Biochemist: How does a small helical protein grip a surface that is part helix and part strand, with oily side chains lying among polar and charged ones? That is the problem posed by this site on the Mce-associated membrane protein from Nocardia.

The target sequence is: MLLSAFAVVAFFRPGVADGNEAFVDTEATQEVTAAADHALKTVYSYDVKTVGGYKDAVHQVVTGKMRGDFDKFADTTVSAIQQAQSTAQATPEPIGVTLLTGDRAELLVNLTVSATKNNVPQESASGPVVLHMQKIDGHWLASEITDR

The starting minibinder, of 82 residues, is: MSKEKLKELLREAAEKSKADLSEEEIDEFAEELKNANFPEMIFLFLEIFVRLSEKAKGKGKEEALDLVFYRMFSFIKEIMRR

Computed backbone of the complex, before any changes:
Amino acid sequence: MLLSAFAVVAFFRPGVADGNEAFVDTEATQEVTAAADHALKTVYSYDVKTVGGYKDAVHQVVTGKMRGDFDKFADTTVSAIQQAQSTAQATPEPIGVTLLTGDRAELLVNLTVSATKNNVPQESASGPVVLHMQKIDGHWLASEITDR
Amino acid sequence: MSKEKLKELLREAAEKSKADLSEEEIDEFAEELKNANFPEMIFLFLEIFVRLSEKAKGKGKEEALDLVFYRMFSFIKEIMRR
Repeated sequence: MLLSAFAVVAFFRPGVADGNEAFVDTEATQEVTAAADHALKTVYSYDVKTVGGYKDAVHQVVTGKMRGDFDKFADTTVSAIQQAQSTAQATPEPIGVTLLTGDRAELLVNLTVSATKNNVPQESASGPVVLHMQKIDGHWLASEITDR
Repeated sequence: MSKEKLKELLREAAEKSKADLSEEEIDEFAEELKNANFPEMIFLFLEIFVRLSEKAKGKGKEEALDLVFYRMFSFIKEIMRR
């Protein structure tokens, strides 16, 4: 199958080290972007129907300073979800990768958190955040979040 | 936003939810809010909401707490407009 083999070689431009160094690793960028989306939705979305697993879910996606900060508010957050009569949904969009190495990333994200009641949007708040990610044992985890 | 405006908001929220927040609690929360960035503010408002819910009493407290929740959420929106 000449087309598949030739297209792969030409498309990725494999060869001497100079050619490979000139390409951005699109798969790594997509991987860390998806991990960031998932982490932010996990931490900043609140729903009484899923609150039983909330703390464990956050622990699967955060590490470092962000995990330590979350642990300070974890019980309060669960209590708030249980008492709330509305839900909140996080929309981390757009996401831009500003730094990417083999085990570290920085992303600029517009984070929107929206409250709804009876499936009717009520209020939202939106702002820029800088998300730091670390790859640990093959998994991208959120390690720090700041607003700039 | 000034600490004094934040304290006014907290007093209003406590009054509307029929919750007895002390002036010391109001001062502490206002200081934390004044110094918070956007991610921190989300968690701080959740903490304040829980404190109001714990102290709220009387008829209609569930409806009052619901209005306070949206008021506080709308306040985050105003701050982040900057």

Structural biologist: Its helices 3 and 4 face the site. All structures and outcomes here are computed, and none has been checked by experiment. Each design is compared with the parent sequence, meaning the best one so far.

Biochemist: Take F38→P. In helix 3, the binder's F38 rests against target L111, A125, S126 and G127. What happens?

Structural biologist: The design underperforms in silico. Proline leaves that patch and touches target D147, while contacts shift elsewhere along the interface. It probably cannot cover the strand surface as the flat ring does.

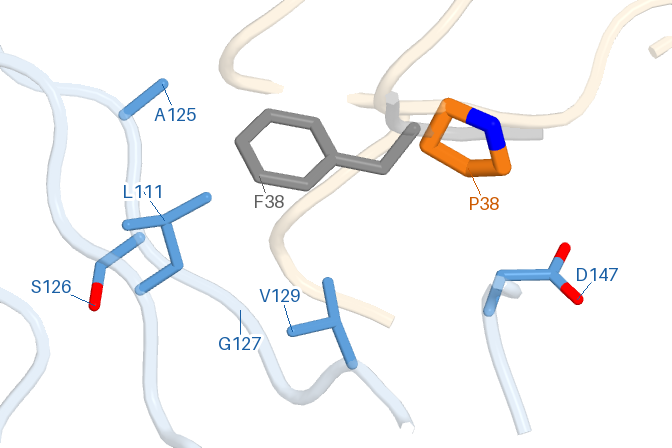
F38→P near target L111, A125, G127 and D147, with the old side chain gray, the new one orange and target residues blue. Here and below, any dashes link polar atoms that lie close in one sampled model; the discussion ignores those that don't recur across predictions.

Biochemist: Next door, the binder's P39 touches target V129 and I145. What about P39→Y?

Structural biologist: Predicted affinity falls. Tyrosine keeps target I145 and trades V129 for Y44, while binder L46 and Y70 lose touch with target Y46 and K117, respectively. The large ring may nudge the binder out of position.

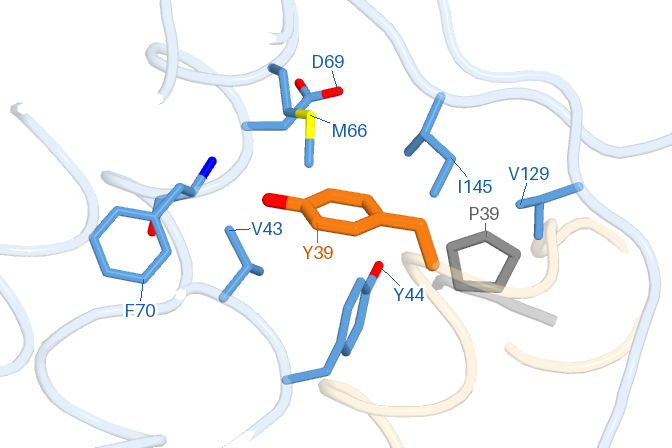
P39→Y with target Y44, V129 and I145.

Biochemist: And P39→L, an aliphatic side chain at the same spot?

Structural biologist: It is predicted to bind worse. Leucine retains both of proline's partners and adds target Y44, but other binder residues slip away from target G127, Y46 and K117. Extra local contact seems to come at the expense of the wider fit.

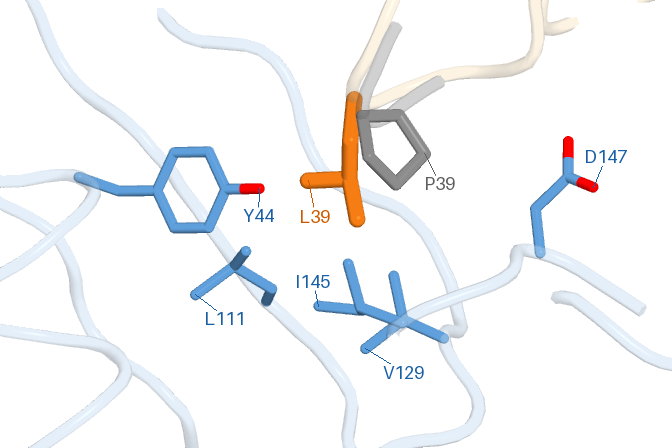
P39→L beside target Y44, V129 and I145.

Biochemist: In helix 4, the binder's F73 lies over target V113, A115, E123 and S124. How does F73→Q fare?

Structural biologist: It underperforms in silico. No reliable bound arrangement emerges, so there are no new contacts to interpret. Plausibly, a flexible polar amide is a poor substitute for a ring lying across strands.

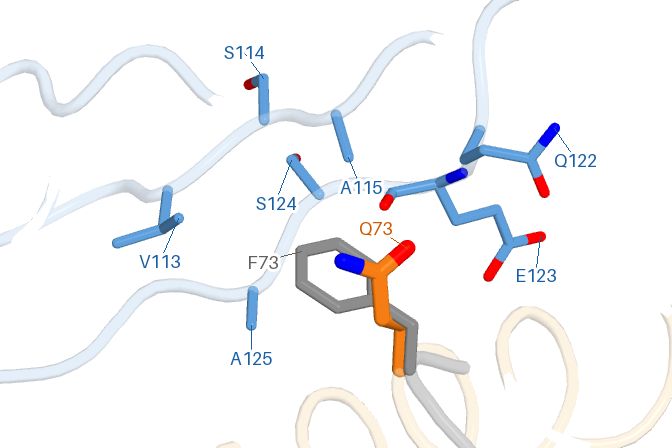
F73→Q with target V113, A115, E123 and S124.

Biochemist: Back at the binder's proline beside target V129 and I145, what does P39→V do?

Structural biologist: Predicted affinity drops. Valine touches target Y44 and I145 but loses V129, and binder F38 and Y70 part from target G127 and K117. Even this modest branched side chain may be awkward to accommodate.

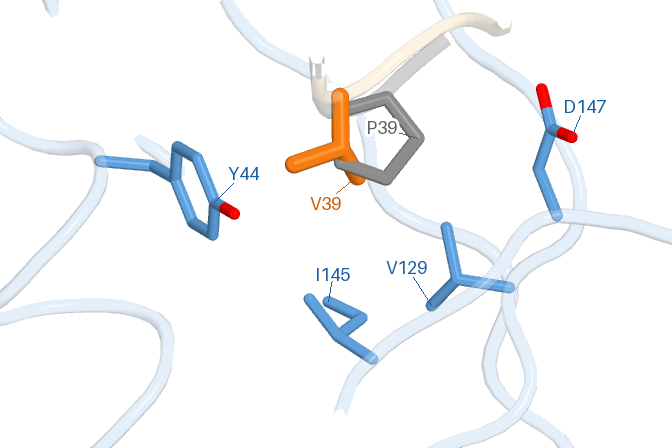
P39→V near target Y44, V129 and I145.

Biochemist: Suppose valine replaces the binder's ring on target L111 and A125 through G127, as F38→V?

Structural biologist: That design is predicted to bind worse. Valine contacts target D147, with a backbone hydrogen bond as well, but the original patch is abandoned. Hydrophobic character without reach appears insufficient.

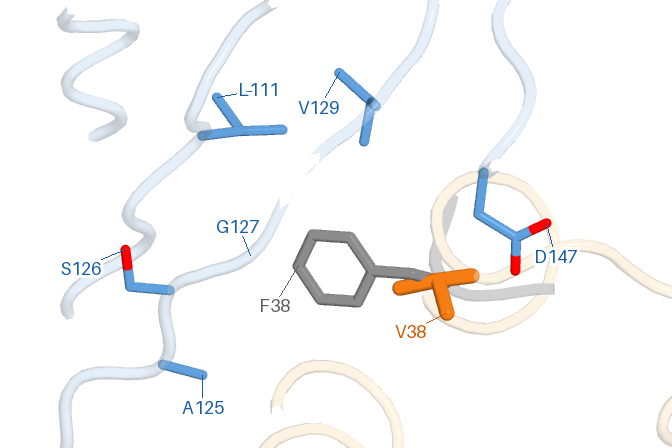
F38→V with target L111, A125, G127 and D147.

Biochemist: Farther along helix 3, binder L46 meets target Y46, T77 and A80. What of its isomer, L46→I?

Structural biologist: It underperforms the parent sequence in silico. Isoleucine keeps target Y46 and T77 but exchanges A80 for T76, and binder F49 loses target Q83. Branching nearer the backbone probably puts the bulk in a less useful place.

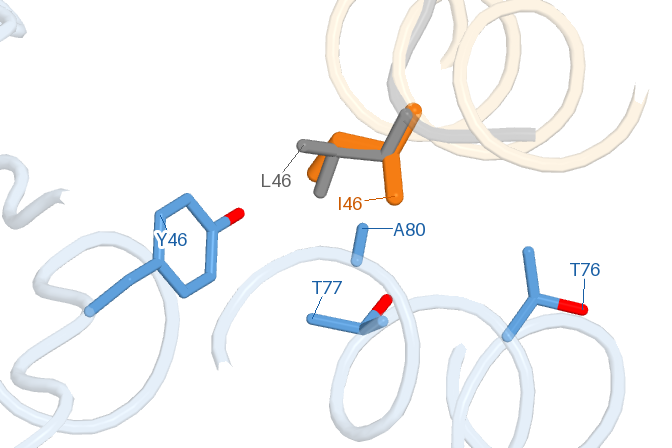
L46→I among target Y46, T76, T77 and A80.

Biochemist: The binder's F73 has the acidic target E123 among its partners. What comes of F73→R?

Structural biologist: Predicted affinity falls. The binder cannot be placed with confidence, so no salt bridge can be claimed. As with glutamine, I suspect the loss of aromatic cover over target V113 and A115.

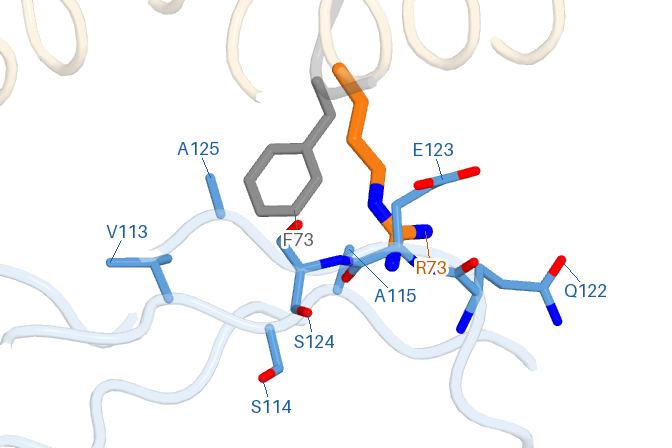
F73→R, laid onto the parent sequence's pose, with target V113, A115, E123 and S124.

Biochemist: And L46→M, where the binder's leucine meets target Y46, T77 and A80?

Structural biologist: Predicted affinity is essentially unchanged, so leucine stays. Methionine holds target Y46 and A80, though not T77. Its flexible nonpolar chain seems to fill the space about as well.

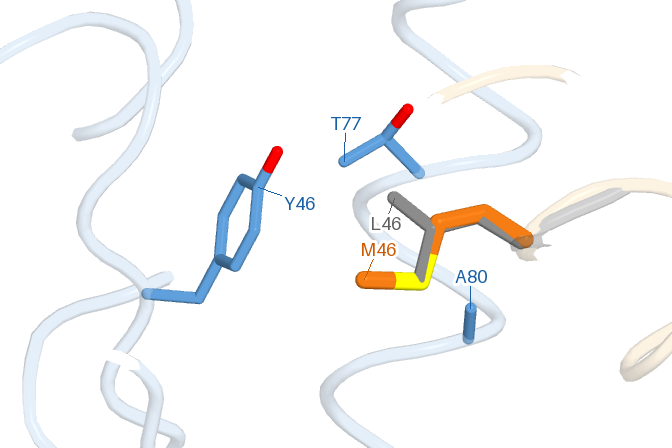
L46→M beside target Y46, T77 and A80.

Biochemist: One turn along, binder F49 leans on the target's helical A80, Q83 and A84. How does F49→M do?

Structural biologist: It is predicted to bind worse. Methionine only grazes target A84, and binder F38 shifts from target A125 through G127 toward V129. The ring at 49 may help seat the whole helix.

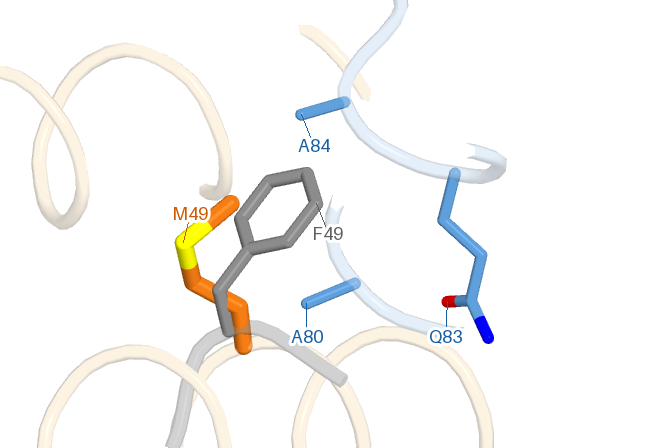
F49→M against target A80, Q83 and A84.

Biochemist: F73→Y adds a hydroxyl to the binder's ring over target V113, A115, E123 and S124. What is the result?

Structural biologist: This design outperforms in silico and becomes the parent sequence. Tyrosine keeps the same partners, while binder F43 gains target V43 and binder K77 loses target S124. The contacts don't clearly explain the gain, though a ring with a polar tip may suit this partly polar surface.

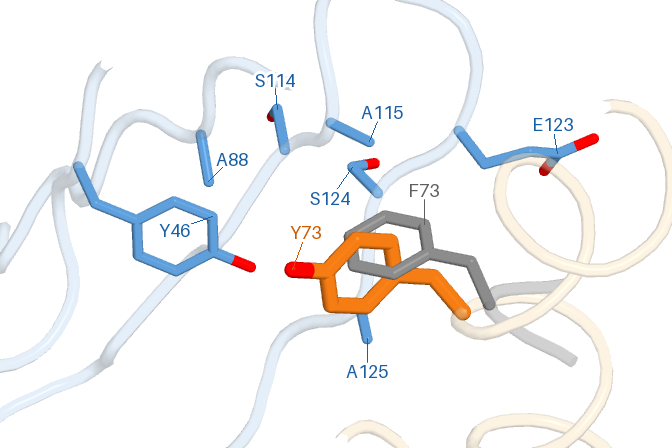
F73→Y with target Y46, A88, A115, E123 and S124.

Biochemist: On that background, P39→G removes the binder side chain touching target V129 and I145. What follows?

Structural biologist: Predicted affinity rises, and glycine is carried forward. It only brushes target Y44 and V129, but binder N37 gains a hydrogen bond to the backbone of target I145. Binder F43 and K77 reach target T77 and S124, although binder F38 gives up a backbone hydrogen bond to target D147. Given the tyrosine, leucine and valine results, I infer that less bulk here lets the neighbors settle better.

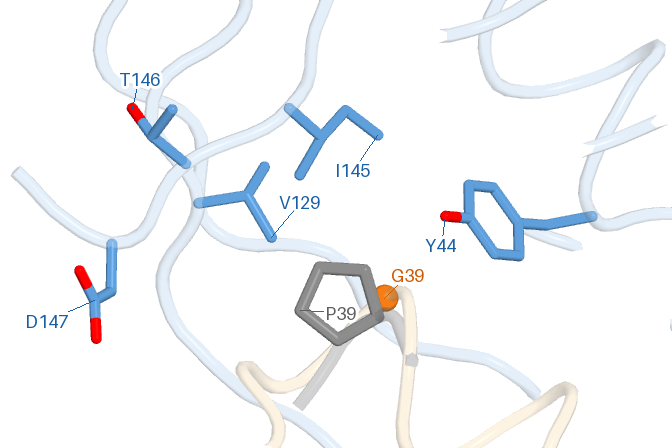
P39→G near target Y44, V129 and I145.

Biochemist: Binder L46 now rests on target T77 and A80. What about L46→A?

Structural biologist: The design is predicted to bind far worse. Alanine scarcely reaches target T76, T77 and A80, and helix 4 loses contacts with target A115 and S124. A lone methyl probably leaves a gap between the helices.

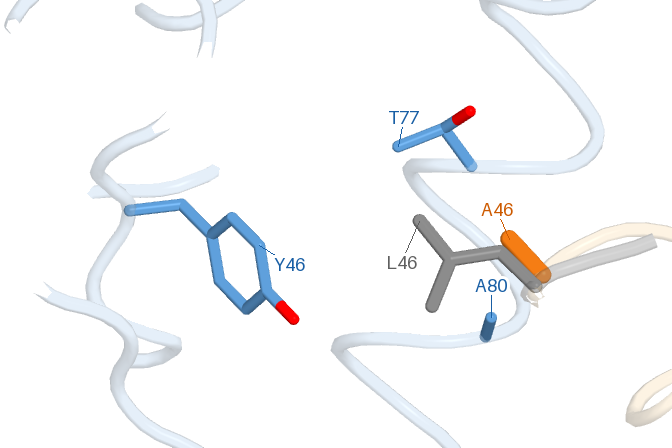
L46→A with target Y46, T77 and A80.

Biochemist: In helix 4, binder S74 hydrogen-bonds to target E123. How does S74→E turn out?

Structural biologist: It underperforms in silico. The hydrogen bond gives way to two carboxylates close together, and their repulsion is the likely cost.

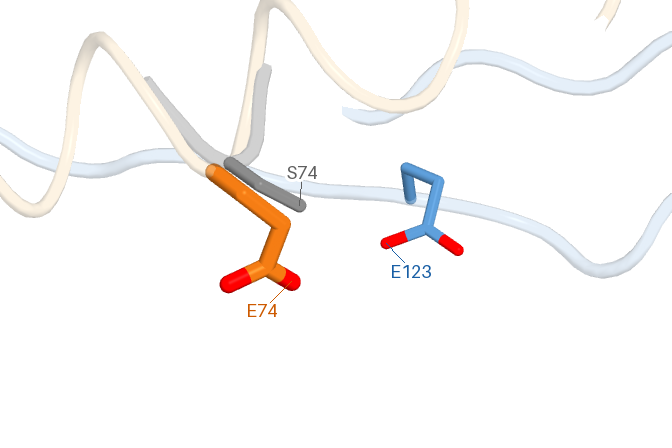
S74→E opposite target E123.

Biochemist: What does F49→L do to the binder's hold on target A80, Q83 and A84?

Structural biologist: Predicted affinity falls sharply. Leucine loses target Q83 and makes only glancing contact with A80 and A84. Like methionine, it apparently lacks the breadth to cover this stretch of helix.

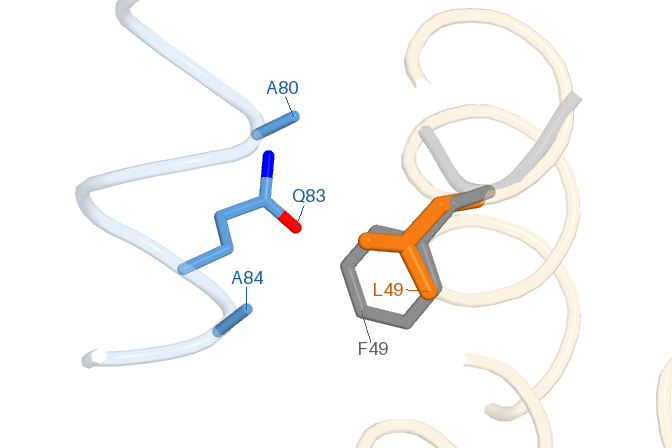
F49→L beside target A80, Q83 and A84.

Biochemist: Binder F38 now spans target L111, A125, S126, G127 and V129. And F38→L?

Structural biologist: It underperforms by a wide margin in silico. Leucine keeps target L111, S126 and G127 but misses A125 and V129. Small target residues leave the strand backbone accessible, which probably suits a flat ring better than leucine, valine or proline.

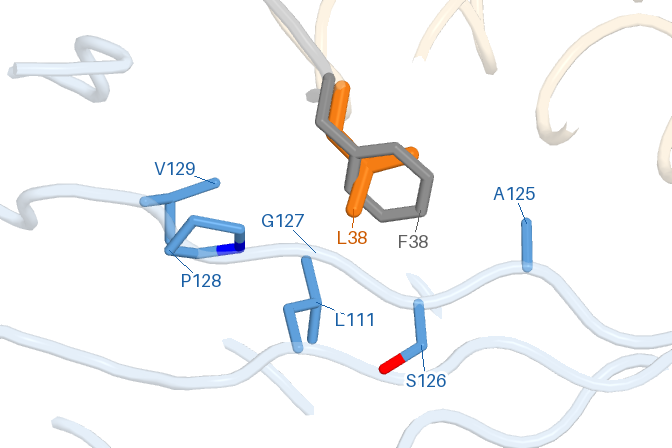
F38→L over target L111 and A125 through V129.

Biochemist: In helix 4, binder K77 forms a salt bridge with target E123 and touches S124 and A125. What happens with K77→R?

Structural biologist: It is predicted to bind better, so arginine joins the parent sequence. It preserves the salt bridge and the target A125 contact, and hydrogen-bonds to the backbone of target S124. The guanidinium group can serve an acid and a backbone carbonyl together, which may outweigh the loss of binder S74's hydrogen bond to target E123.

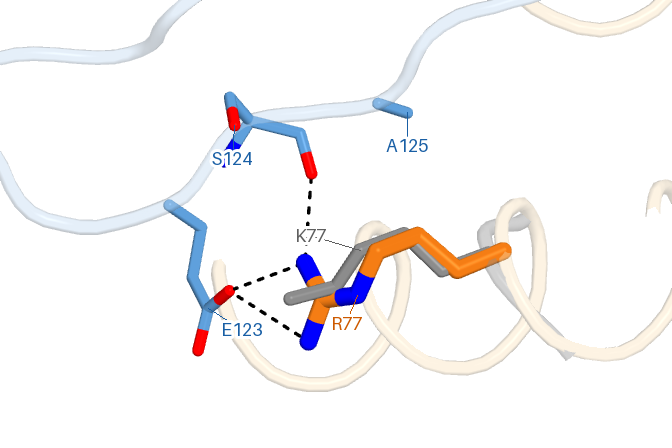
K77→R with target E123, S124 and A125.

Biochemist: On the same helix, binder Y70 hydrogen-bonds to target S86 and lies against A115, K117 and Q122. What of Y70→K?

Structural biologist: Predicted affinity declines. Lysine gives up those partners and touches target E123 without forming a salt bridge. The charge seems not to repay the loss of the ring and its hydroxyl.

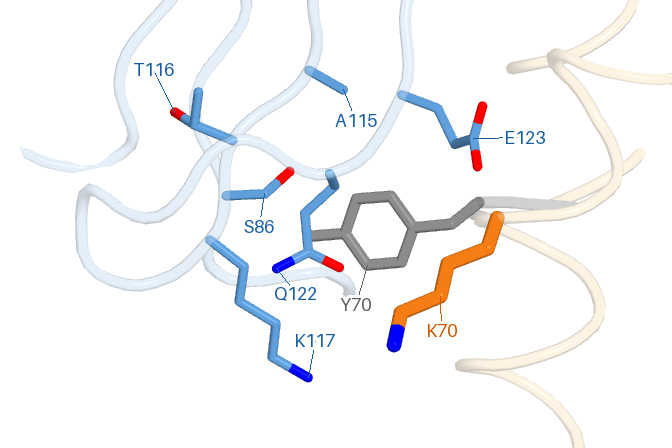
Y70→K among target S86, A115, K117, Q122 and E123.

Biochemist: With arginine in place, binder L46 still touches target T77 and A80. How does L46→A fare in this setting?

Structural biologist: Predicted affinity falls steeply again. Alanine merely skims target T76, T77 and A80, and binder Y70 moves from target Q122 to E123. The added hydrogen bond on helix 4 apparently cannot make up for missing bulk on helix 3.

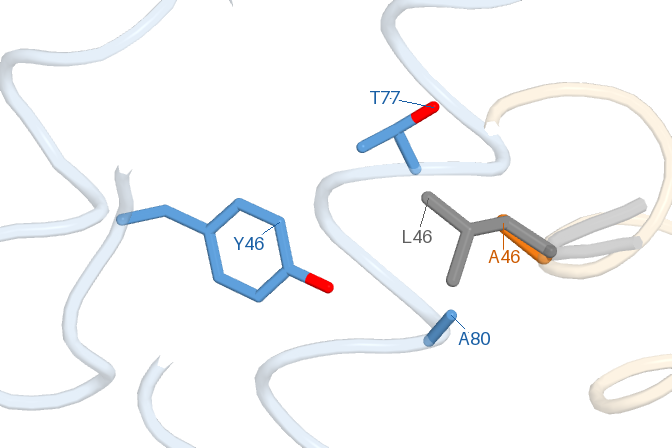
L46→A in the R77 background, with target Y46, T77 and A80.

Biochemist: Which design is best overall?

Structural biologist: The one carrying F73→Y, P39→G and K77→R. It far outperforms the starting design in silico, and its interface is predicted with confidence.

Its sequence is: MSKEKLKELLREAAEKSKADLSEEEIDEFAEELKNANFGEMIFLFLEIFVRLSEKAKGKGKEEALDLVFYRMYSFIREIMRR

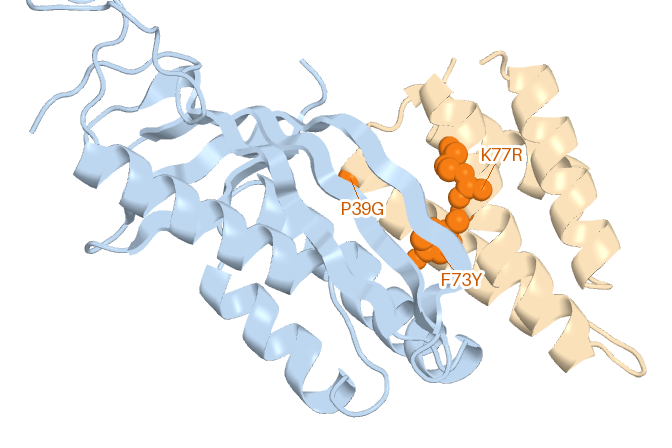
The whole final complex, with the target pale blue, the binder pale orange and the side chains that differ from the start as orange spheres.

Biochemist: So what does this target want from a binder?

Structural biologist: On helix 3, the predictions favor phenylalanine at 38 over the target's strands around L111 and G127, and another at 49 against target A80, Q83 and A84. Between them, binder position 46 needs a substantial nonpolar chain, either leucine or methionine. Glycine is preferred at 39, where its backbone hydrogen-bonds to target Y44 in the final model.

On helix 4, they favor an aromatic ring at 73, preferably tyrosine, over target V113 and A115. Tyrosine at 70 reaches target S86, and arginine at 77 engages both target E123 and the backbone of S124.

They argue against replacing any of those binder rings with the nonaromatic residues tried, adding bulk at 39, using alanine or isoleucine at 46, or putting an acid at 74 beside target E123.